# Mutating a minibinder against methylmalonyl-CoA epimerase

The target is mitochondrial methylmalonyl-CoA epimerase.

Target sequence: MIRYTSKLFNSNSIRSFTTNNNSKIGQIIGSIGVGKLNHVAIAVPNLKESMDLYRNVLGADVSEPADQIEHGVTTVFVGLENTKIELLYPLGDKSPIEKFLQKNPAGGIHHICLEVDDIYKAVDTLLKENVKIIDPKPKIGAHGKPVVFLHPKSMNGVLVELEQK

Starting binder: SSYDTDLAYAYFIAWFMFKRLEKEPELLGAETLEEVFEAVEKLLKDLGYSDDVVEEAMRDLRAAN

Folding the sequences together gives this model.
């Protein structure tokens, strides 16, 4: 697939979409081993309205709301073929996404979550590359797997979550 | 604005770390609730947030907890 991107005036590097041959290629390419977009989290000002849009207009598979009291949000998952959208709605007083929604009253992408093969190795590599990591060390997240957050200043303004595969 | 964007993420981060330290106070050597708040404040400063952003985020965090 060397000539996948055919550009008449740009004979720059030929790069194709690689599909799989999974763990072997992943080990060769990088010490972090990012494989899959786990989810895109979207903060929304009206949870029911957003659920109805995804379910009834876009025809997506939409979960029941789940109240995450410890995290101050209600979550809804929108299932797609290869990832999911996580809708976030404020729960309780002074929810952690309150100020995000004040700045973004129509809602917006709050963070993305990338799966990694080995989160402890990923942290080591990221520290060497001077990426700001918010957590002092990985913690078991809401999905039962170790997670860390990367600071938006290191990630082009995007809050990035890494989750152990 | 830049301030409002910083505040939005600083507050989310502060909330996230407060809840972690509430369950695992030894992670940053905190022994009291006030020491947990102090550890979260230090974290925000170490992440490079301005004093004004940190002060507002911490005010709202304390009010919520």
């Amino acid at each position: 697939m060397i000539r996948y991107t055919s550009k008449l005036f740009n004979s720059n590097s030929i790069r194709s979409f690689t599909t799989n041959n999974n763990s072997k290629i992943g080990q060769i390419i990088g010490s972090i081993g990012v494989g899959k977009l786990n989810h895109v989290a979207i903060a929304v000002p009206n949870l029911k309205e957003s659920m109805d849009l995804y379910r009834n207009v876009l025809g997506a598979d939409v979960s029941e709301p789940a109240d995450q009291i410890e995290h101050g949000v209600t979550t809804v998952f929108v299932g797609l073929e290869n990832t999911k959208i996580e809708l976030l709605y404020p729960l309780g007083d002074k929810s952690p996404i309150e100020k995000f929604l004040q700045k973004n009253p129509a809602g917006g992408i709050h963070h993305i979550c990338l799966e990694v093969d080995d989160i402890y190795k990923a942290v080591d590599t990221l520290l060497k590359e001077n990426v700001k990591i918010i957590d002092p060390k990985p913690k078991i997240g809401a999905h039962g797997k170790p997670v860390v957050f990367l600071h938006p200043k290191s990630m082009n303004g995007v809050l990035v979550e890494l989750e152990q595969k | 604005s830049s301030y409002d964007t910083d505040l939005a993420y600083a507050y989310f981060i502060a909330w996230f770390m407060f809840k972690r330290l509430e369950k695992e106070p030894e992670l940053l050597g905190a022994e009291t609730l006030e020491e947990v708040f102090e550890a979260v404040e230090k974290l925000l400063k170490d992440l490079g947030y301005s004093d004004d952003v940190v002060e507002e985020a911490m005010r709202d965090l304390r009010a919520a907890n």

All structures and binding effects here are predictions, not measurements, and may be mistaken.

## Step 1: Phe16 to Asn

Changing the binder's Phe16 to Asn raises predicted affinity. In helix 1, Phe16 packs against the target's Asp135 and Phe149, whereas Asn only grazes Pro96 and Lys139. The binder's Asp60 also loses its salt bridge to target Lys94. These contacts don't explain the gain, but the variant becomes the template.

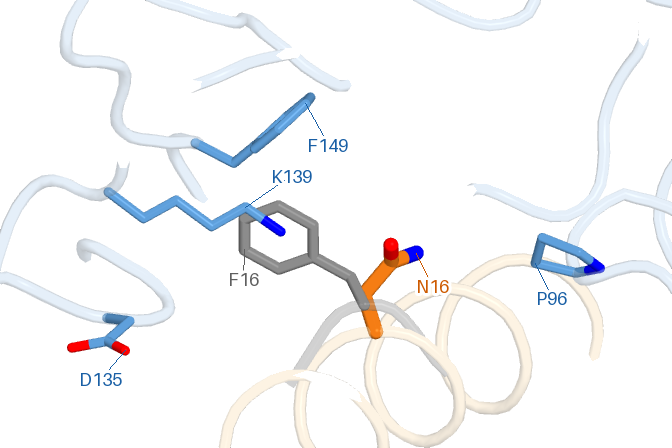
Phe16 to Asn, with the old side chain in gray, the new one in orange, and target Pro96, Asp135, Lys139 and Phe149 in blue. Dashes in these pictures mark polar contacts in a single prediction; some don't hold up in repeat predictions, and the text doesn't count them.

## Step 2: Asp6 to Lys

With Asp6 changed to Lys, the design ranks far lower. Asp6, early in helix 1, lies just within reach of the target's Lys153, so a positive charge here may be repelled. The variant has no reliable pose to confirm this, and the template stays.

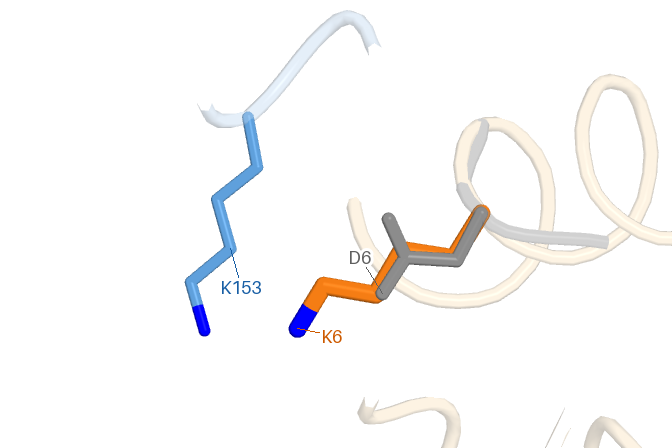
Asp6 to Lys, shown with target Lys153.

## Step 3: Asp6 to Gly, Tyr11 to Trp, Arg20 to Tyr

Together, these helix 1 mutations outperform the template in silico. Tyr11 hydrogen-bonds to the target's Lys94 backbone and packs on Pro96 and Lys99. Trp bonds to the Ser95 backbone instead and adds packing on Lys94, plausibly because its broader ring covers more of that loop.

Gly6 makes no lasting contact. Tyr20 still rests on target Lys139 but gives up arginine's salt bridge to Asp135 and hydrogen bonds to the Lys137 and Pro138 backbone. No single mutation can take the credit, and all three enter the template.

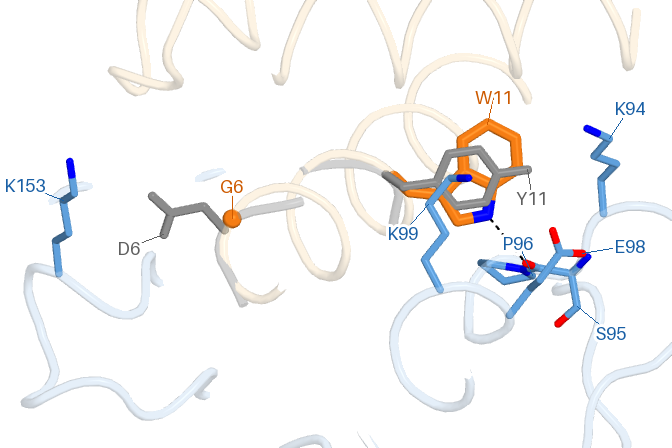
Tyr11 to Trp and Asp6 to Gly, with target Lys94, Ser95, Pro96, Glu98, Lys99 and Lys153.

## Step 4: Phe12 to Asn, Tyr20 to Asp, Glu56 to Tyr

Predicted affinity falls sharply, and the model cannot place the binder confidently. In the template, Phe12 sits against the target's Pro96, Ile97, His110, Phe149 and Leu159. A small polar Asn probably suits this largely hydrophobic patch poorly, though the changes near target Lys139 (position 20) and Lys99 (position 56) could contribute.

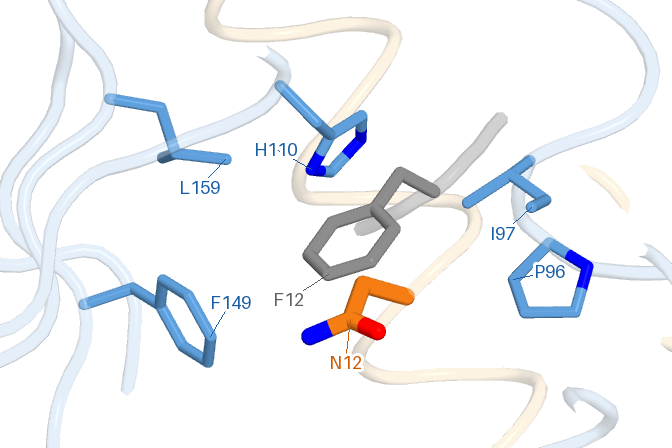
Phe12 to Asn, overlaid on the earlier design's pose, with target Pro96, Ile97, His110, Phe149 and Leu159.

## Step 5: Tyr9 to Phe, Tyr20 to Leu, Glu24 to Tyr, Leu47 to Ser

This set ranks far below the template and yields no dependable pose. Phe lacks the hydroxyl that lets Tyr9 bond to the target's His110 backbone. The template's Glu24 pairs with target Lys137, Tyr20 leans on Lys139, and Leu47 packs on Lys132, Ile134 and His151. Disturbing any of these could matter.

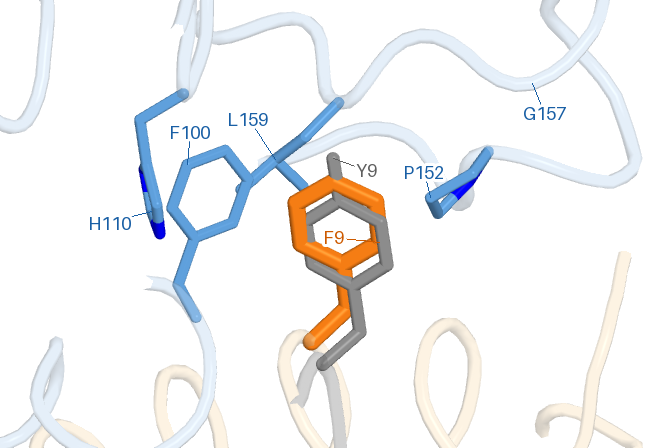
Tyr9 to Phe, with target Phe100, His110, Pro152, Gly157 and Leu159.

## Step 6: Tyr20 to Pro, Glu24 to Asn, Asp46 to Ala, Glu56 to Arg

The variant underperforms badly in silico, with its placement uncertain. Proline may distort helix 1 beside the target's Lys139. The other mutations remove negative charges near target Lys137, Lys132 and Lys99, which likely suits this lysine-rich surface poorly.

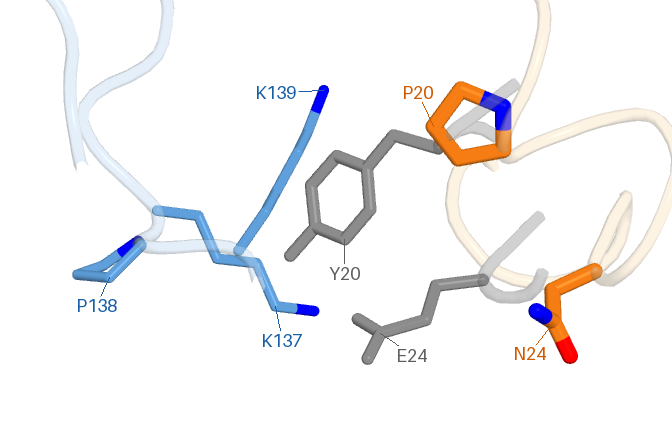
Tyr20 to Pro and Glu24 to Asn, with target Lys137, Pro138 and Lys139.

## Step 7: Ile13 to Val, Leu27 to Arg, Gly48 to Arg

Predicted affinity is much lower. Leu27, in a binder loop, packs on the target's Pro136 and Lys137. Arg gains a salt bridge to Asp135 but brings its charge close to Lys137 and Lys139, a possible cost. Val13 still touches target Ile134, and Arg48 only brushes Lys153. The binder's Tyr9 also loses its hydrogen bond to target His110.

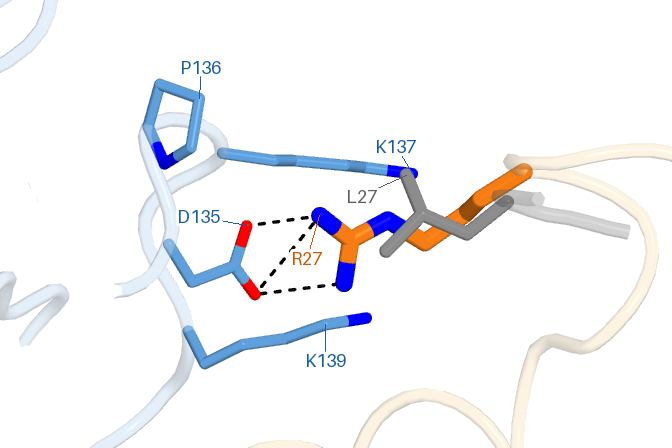
Leu27 to Arg, with target Asp135, Pro136, Lys137 and Lys139.

## Step 8: Tyr9 to Leu, Ile13 to Glu, Glu24 to Ala, Tyr49 to His

These mutations rank far lower, and no trustworthy pose emerges. Leu removes the aromatic ring that Tyr9 sets against the target's Phe100, Pro152 and Leu159, while Glu13 puts a charge where the template meets hydrophobic Ile134. Both are plausible causes, as are losing the Glu24 salt bridge and altering Tyr49's contact with target His151.

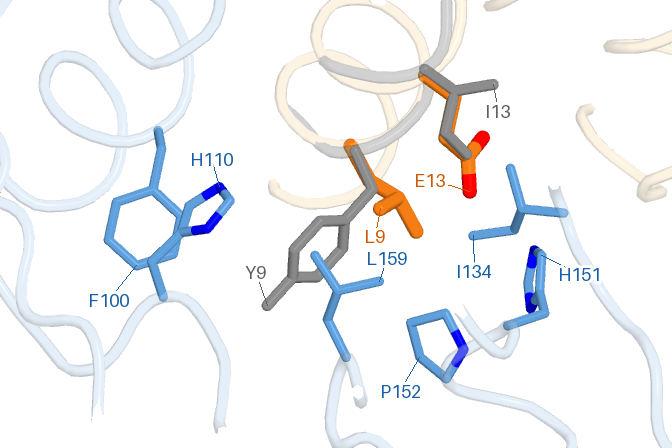
Tyr9 to Leu and Ile13 to Glu, overlaid on the earlier design's pose, with target Phe100, His110, Ile134, His151, Pro152 and Leu159.

## Step 9: Leu7 to His, Lys19 to Gly, Glu56 to Asp

Predicted affinity drops steeply. Leu7 packs on the target's Lys99, while Lys19 and Glu56 skim Glu70 and Lys99 respectively. None of the replacements holds a contact, and the binder's Asp4 and Thr5 let go of target Lys103. The start of helix 1 may be less well seated, and glycine could also weaken the helix.

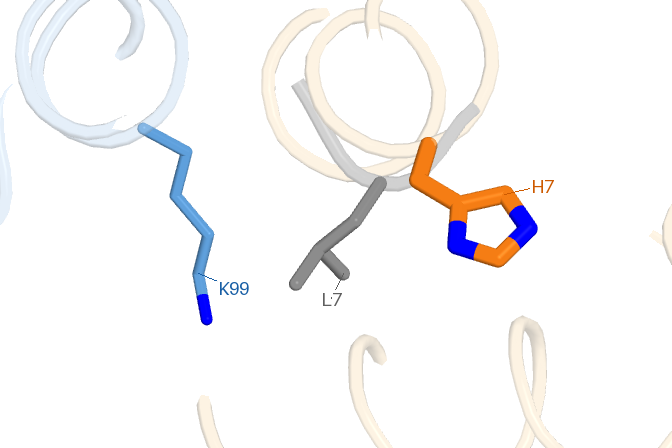
Leu7 to His, with target Lys99.

## Step 10: Asp60 to Tyr

On its own, Asp60 to Tyr ranks far below the template. Asp60, in helix 3, forms a salt bridge with the target's Lys99, which neutral Tyr cannot do. That loss may matter in this template, but without a reliable pose the cause remains open.

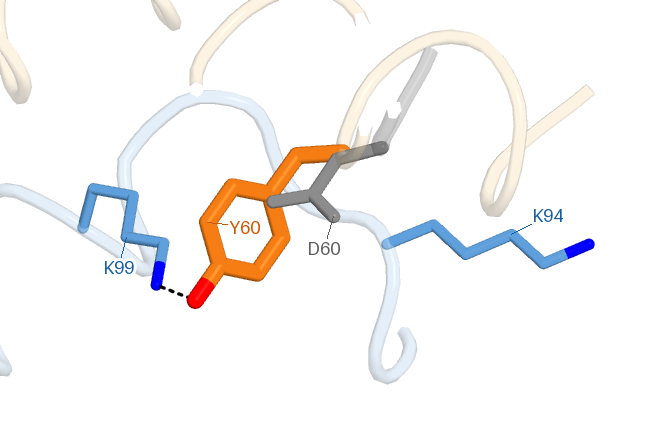
Asp60 to Tyr, with target Lys94 and Lys99.

## Step 11: Trp11 to Tyr, Trp15 to Tyr, Tyr20 to Arg

This combination underperforms by a wide margin in silico. Trp15 spans the target's Glu70, His71, Gly72 and Pro96 and hydrogen-bonds to the Lys94 backbone. The smaller Tyr keeps only His71 and Pro96. Tyr11 bonds to the Lys94 backbone, and Arg20 regains the Asp135 salt bridge. Those two restore starting residues, making position 15 the leading suspect.

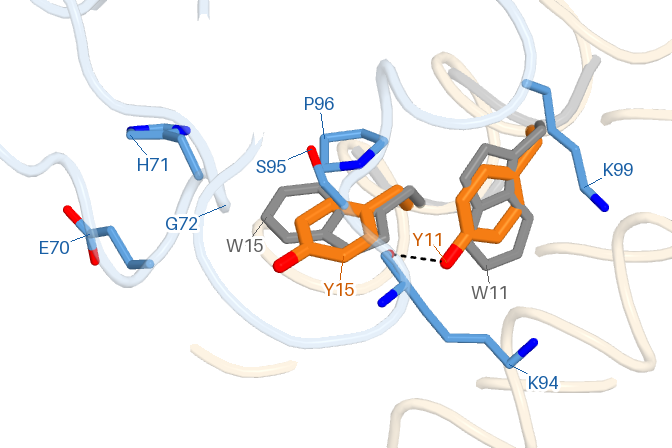
Trp15 to Tyr and Trp11 to Tyr, with target Glu70, His71, Gly72, Lys94, Ser95, Pro96 and Lys99.

## Step 12: Trp15 to Tyr, Tyr20 to Lys, Lys23 to Asp

Predicted affinity is far lower here too. Tyr15 packs on the target's Lys94 and Pro96 but loses the stretch from Glu70 to Gly72. Asp23 also abandons lysine's salt bridge to Glu70. Lys20 pairs with target Asp135, which apparently cannot compensate.

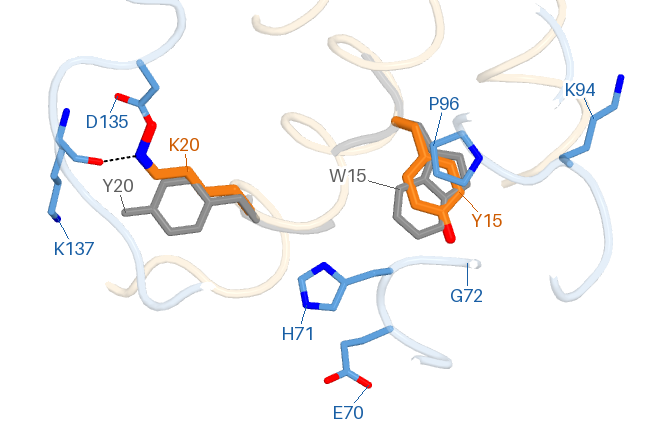
Trp15 to Tyr and Tyr20 to Lys, with target Glu70, His71, Gly72, Lys94, Pro96, Asp135 and Lys137.

## Step 13: Trp15 to Phe, Leu27 to Glu, Leu43 to Tyr, Tyr49 to Glu

The design ranks much lower. Phe15 reaches only the target's His71 and Pro96 and has no ring NH to bond with Lys94. Glu27 gains a salt bridge to target Lys137, and Tyr43 bonds to the backbone from Ile133 to Asp135. Glu49 keeps a hydrogen bond to His151 but loses the packing. Every variant lacking Trp15 fares poorly, which suggests the larger ring matters, although none isolates it.

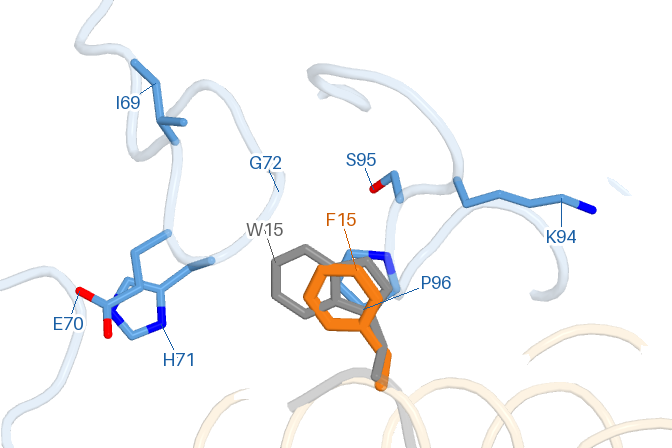
Trp15 to Phe, with target Ile69, Glu70, His71, Gly72, Lys94, Ser95 and Pro96.

## Step 14: Ser1 to Asp, Ala8 to Tyr, Trp11 to Glu, Leu47 to Ser

Predicted affinity plunges, and the pose is unresolved. Ala8 fits against the target's Lys99 and Phe100, where Tyr may be too bulky. Glu11 removes the ring lying on target Pro96, and Ser47 shortens a side chain that reaches Ile134 and His151. Ser1 has little contact to lose.

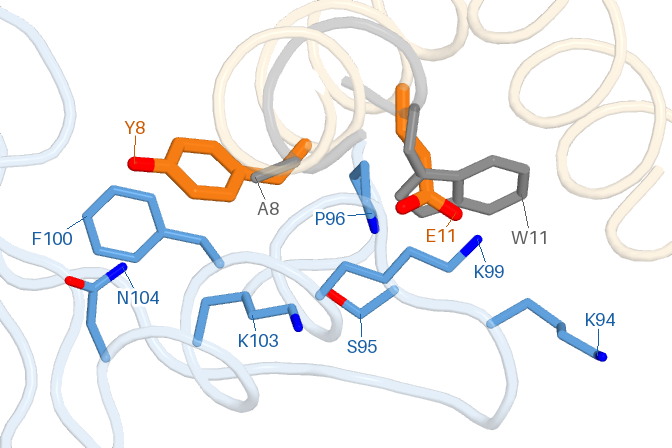
Trp11 to Glu and Ala8 to Tyr, with target Lys94, Ser95, Pro96, Lys99, Phe100, Lys103 and Asn104.

## Step 15: Ala8 to Ser, Trp11 to Tyr, Phe12 to Trp

This trio ranks lower than the template. Ser8 still meets the target's Lys99 and Phe100, and Tyr11 trades the Ser95 backbone bond for one to Lys94. Trp12 keeps phenylalanine's partners except target Ile97, while the binder's Thr5 loses Lys103. A subtly poorer fit is possible, but the contacts single out no cause.

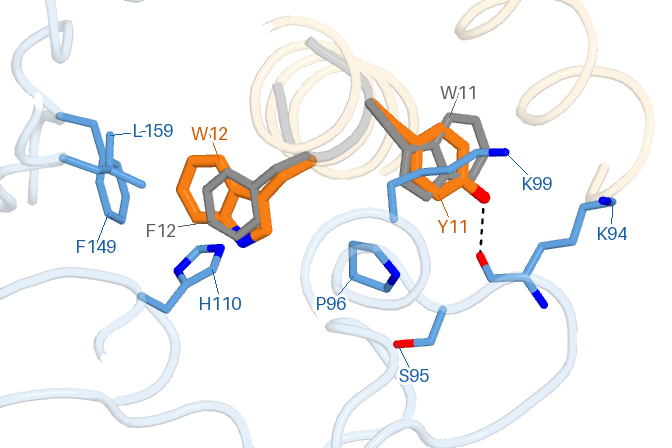
Phe12 to Trp and Trp11 to Tyr, with target Lys94, Ser95, Pro96, Lys99, His110, Phe149 and Leu159.

## Step 16: Gly6 to Asp, Met17 to Arg, Tyr20 to Arg, Asp60 to Tyr

Predicted affinity rises, and this variant becomes the template. Met17 packs on the target's Pro136, whereas Arg17 forms a salt bridge with Asp135. Arg20 joins it there and bonds to the Lys137 and Pro138 backbone. Asp6 makes no stable contact.

Tyr60 exchanges the salt bridge for packing on target Lys94, Glu98 and Lys99, plus a hydrogen bond to Glu98. The same mutation ranks far lower alone in step 10, so its effect appears to depend on the accompanying changes. The gain belongs to the set.

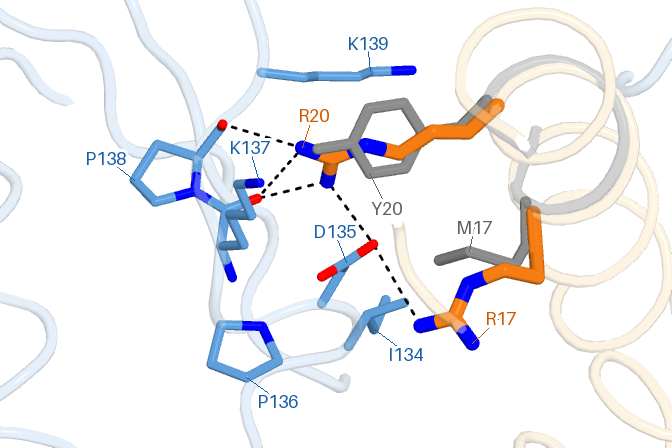
Tyr20 to Arg and Met17 to Arg, with target Ile134, Asp135, Pro136, Lys137, Pro138 and Lys139.

## What the predictions favor

The step 16 design is the best overall, ranking far above the start with a confidently modelled interface. Its net mutations are Tyr11 to Trp, Phe16 to Asn, Met17 to Arg and Asp60 to Tyr.

Final binder: SSYDTDLAYAWFIAWNRFKRLEKEPELLGAETLEEVFEAVEKLLKDLGYSDDVVEEAMRYLRAAN

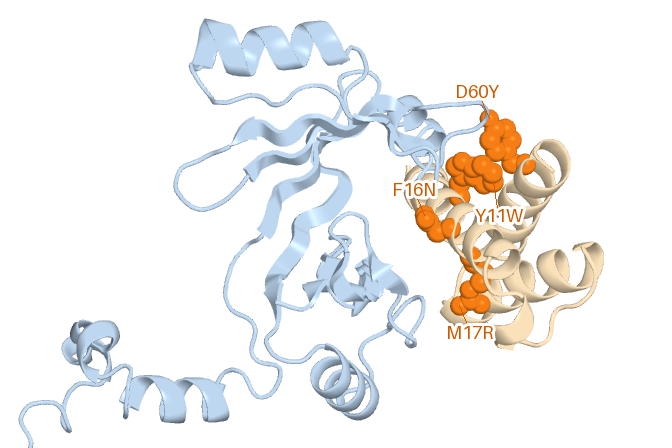
The final complex, with the target in pale blue, the binder in pale orange and side chains that differ from the start as orange spheres.

The predictions favor an aromatic face on binder helix 1. Tyr9 packs on target Phe100 and bonds to the His110 backbone, Phe12 meets Phe149 and Leu159, and Trp11 and Trp15 share Pro96 while bonding to the nearby backbone. Around them, the preference is for a small residue at binder position 8, Asn over Phe at 16, and hydrophobic Ile13 and Leu47 against target Ile134.

At the edges, the favored design pairs Arg17 and Arg20 with target Asp135, Lys23 with Glu70, and Tyr49 with His151. Tyr60 is supported only alongside the other step 16 mutations.

The predictions argue against Lys at binder position 6 and, less directly, against Arg at 27, smaller rings at 15, small polar residues in place of the core aromatics, and Pro or Gly at helix positions 20 and 19. Those less direct lessons come from combined mutations and remain tentative.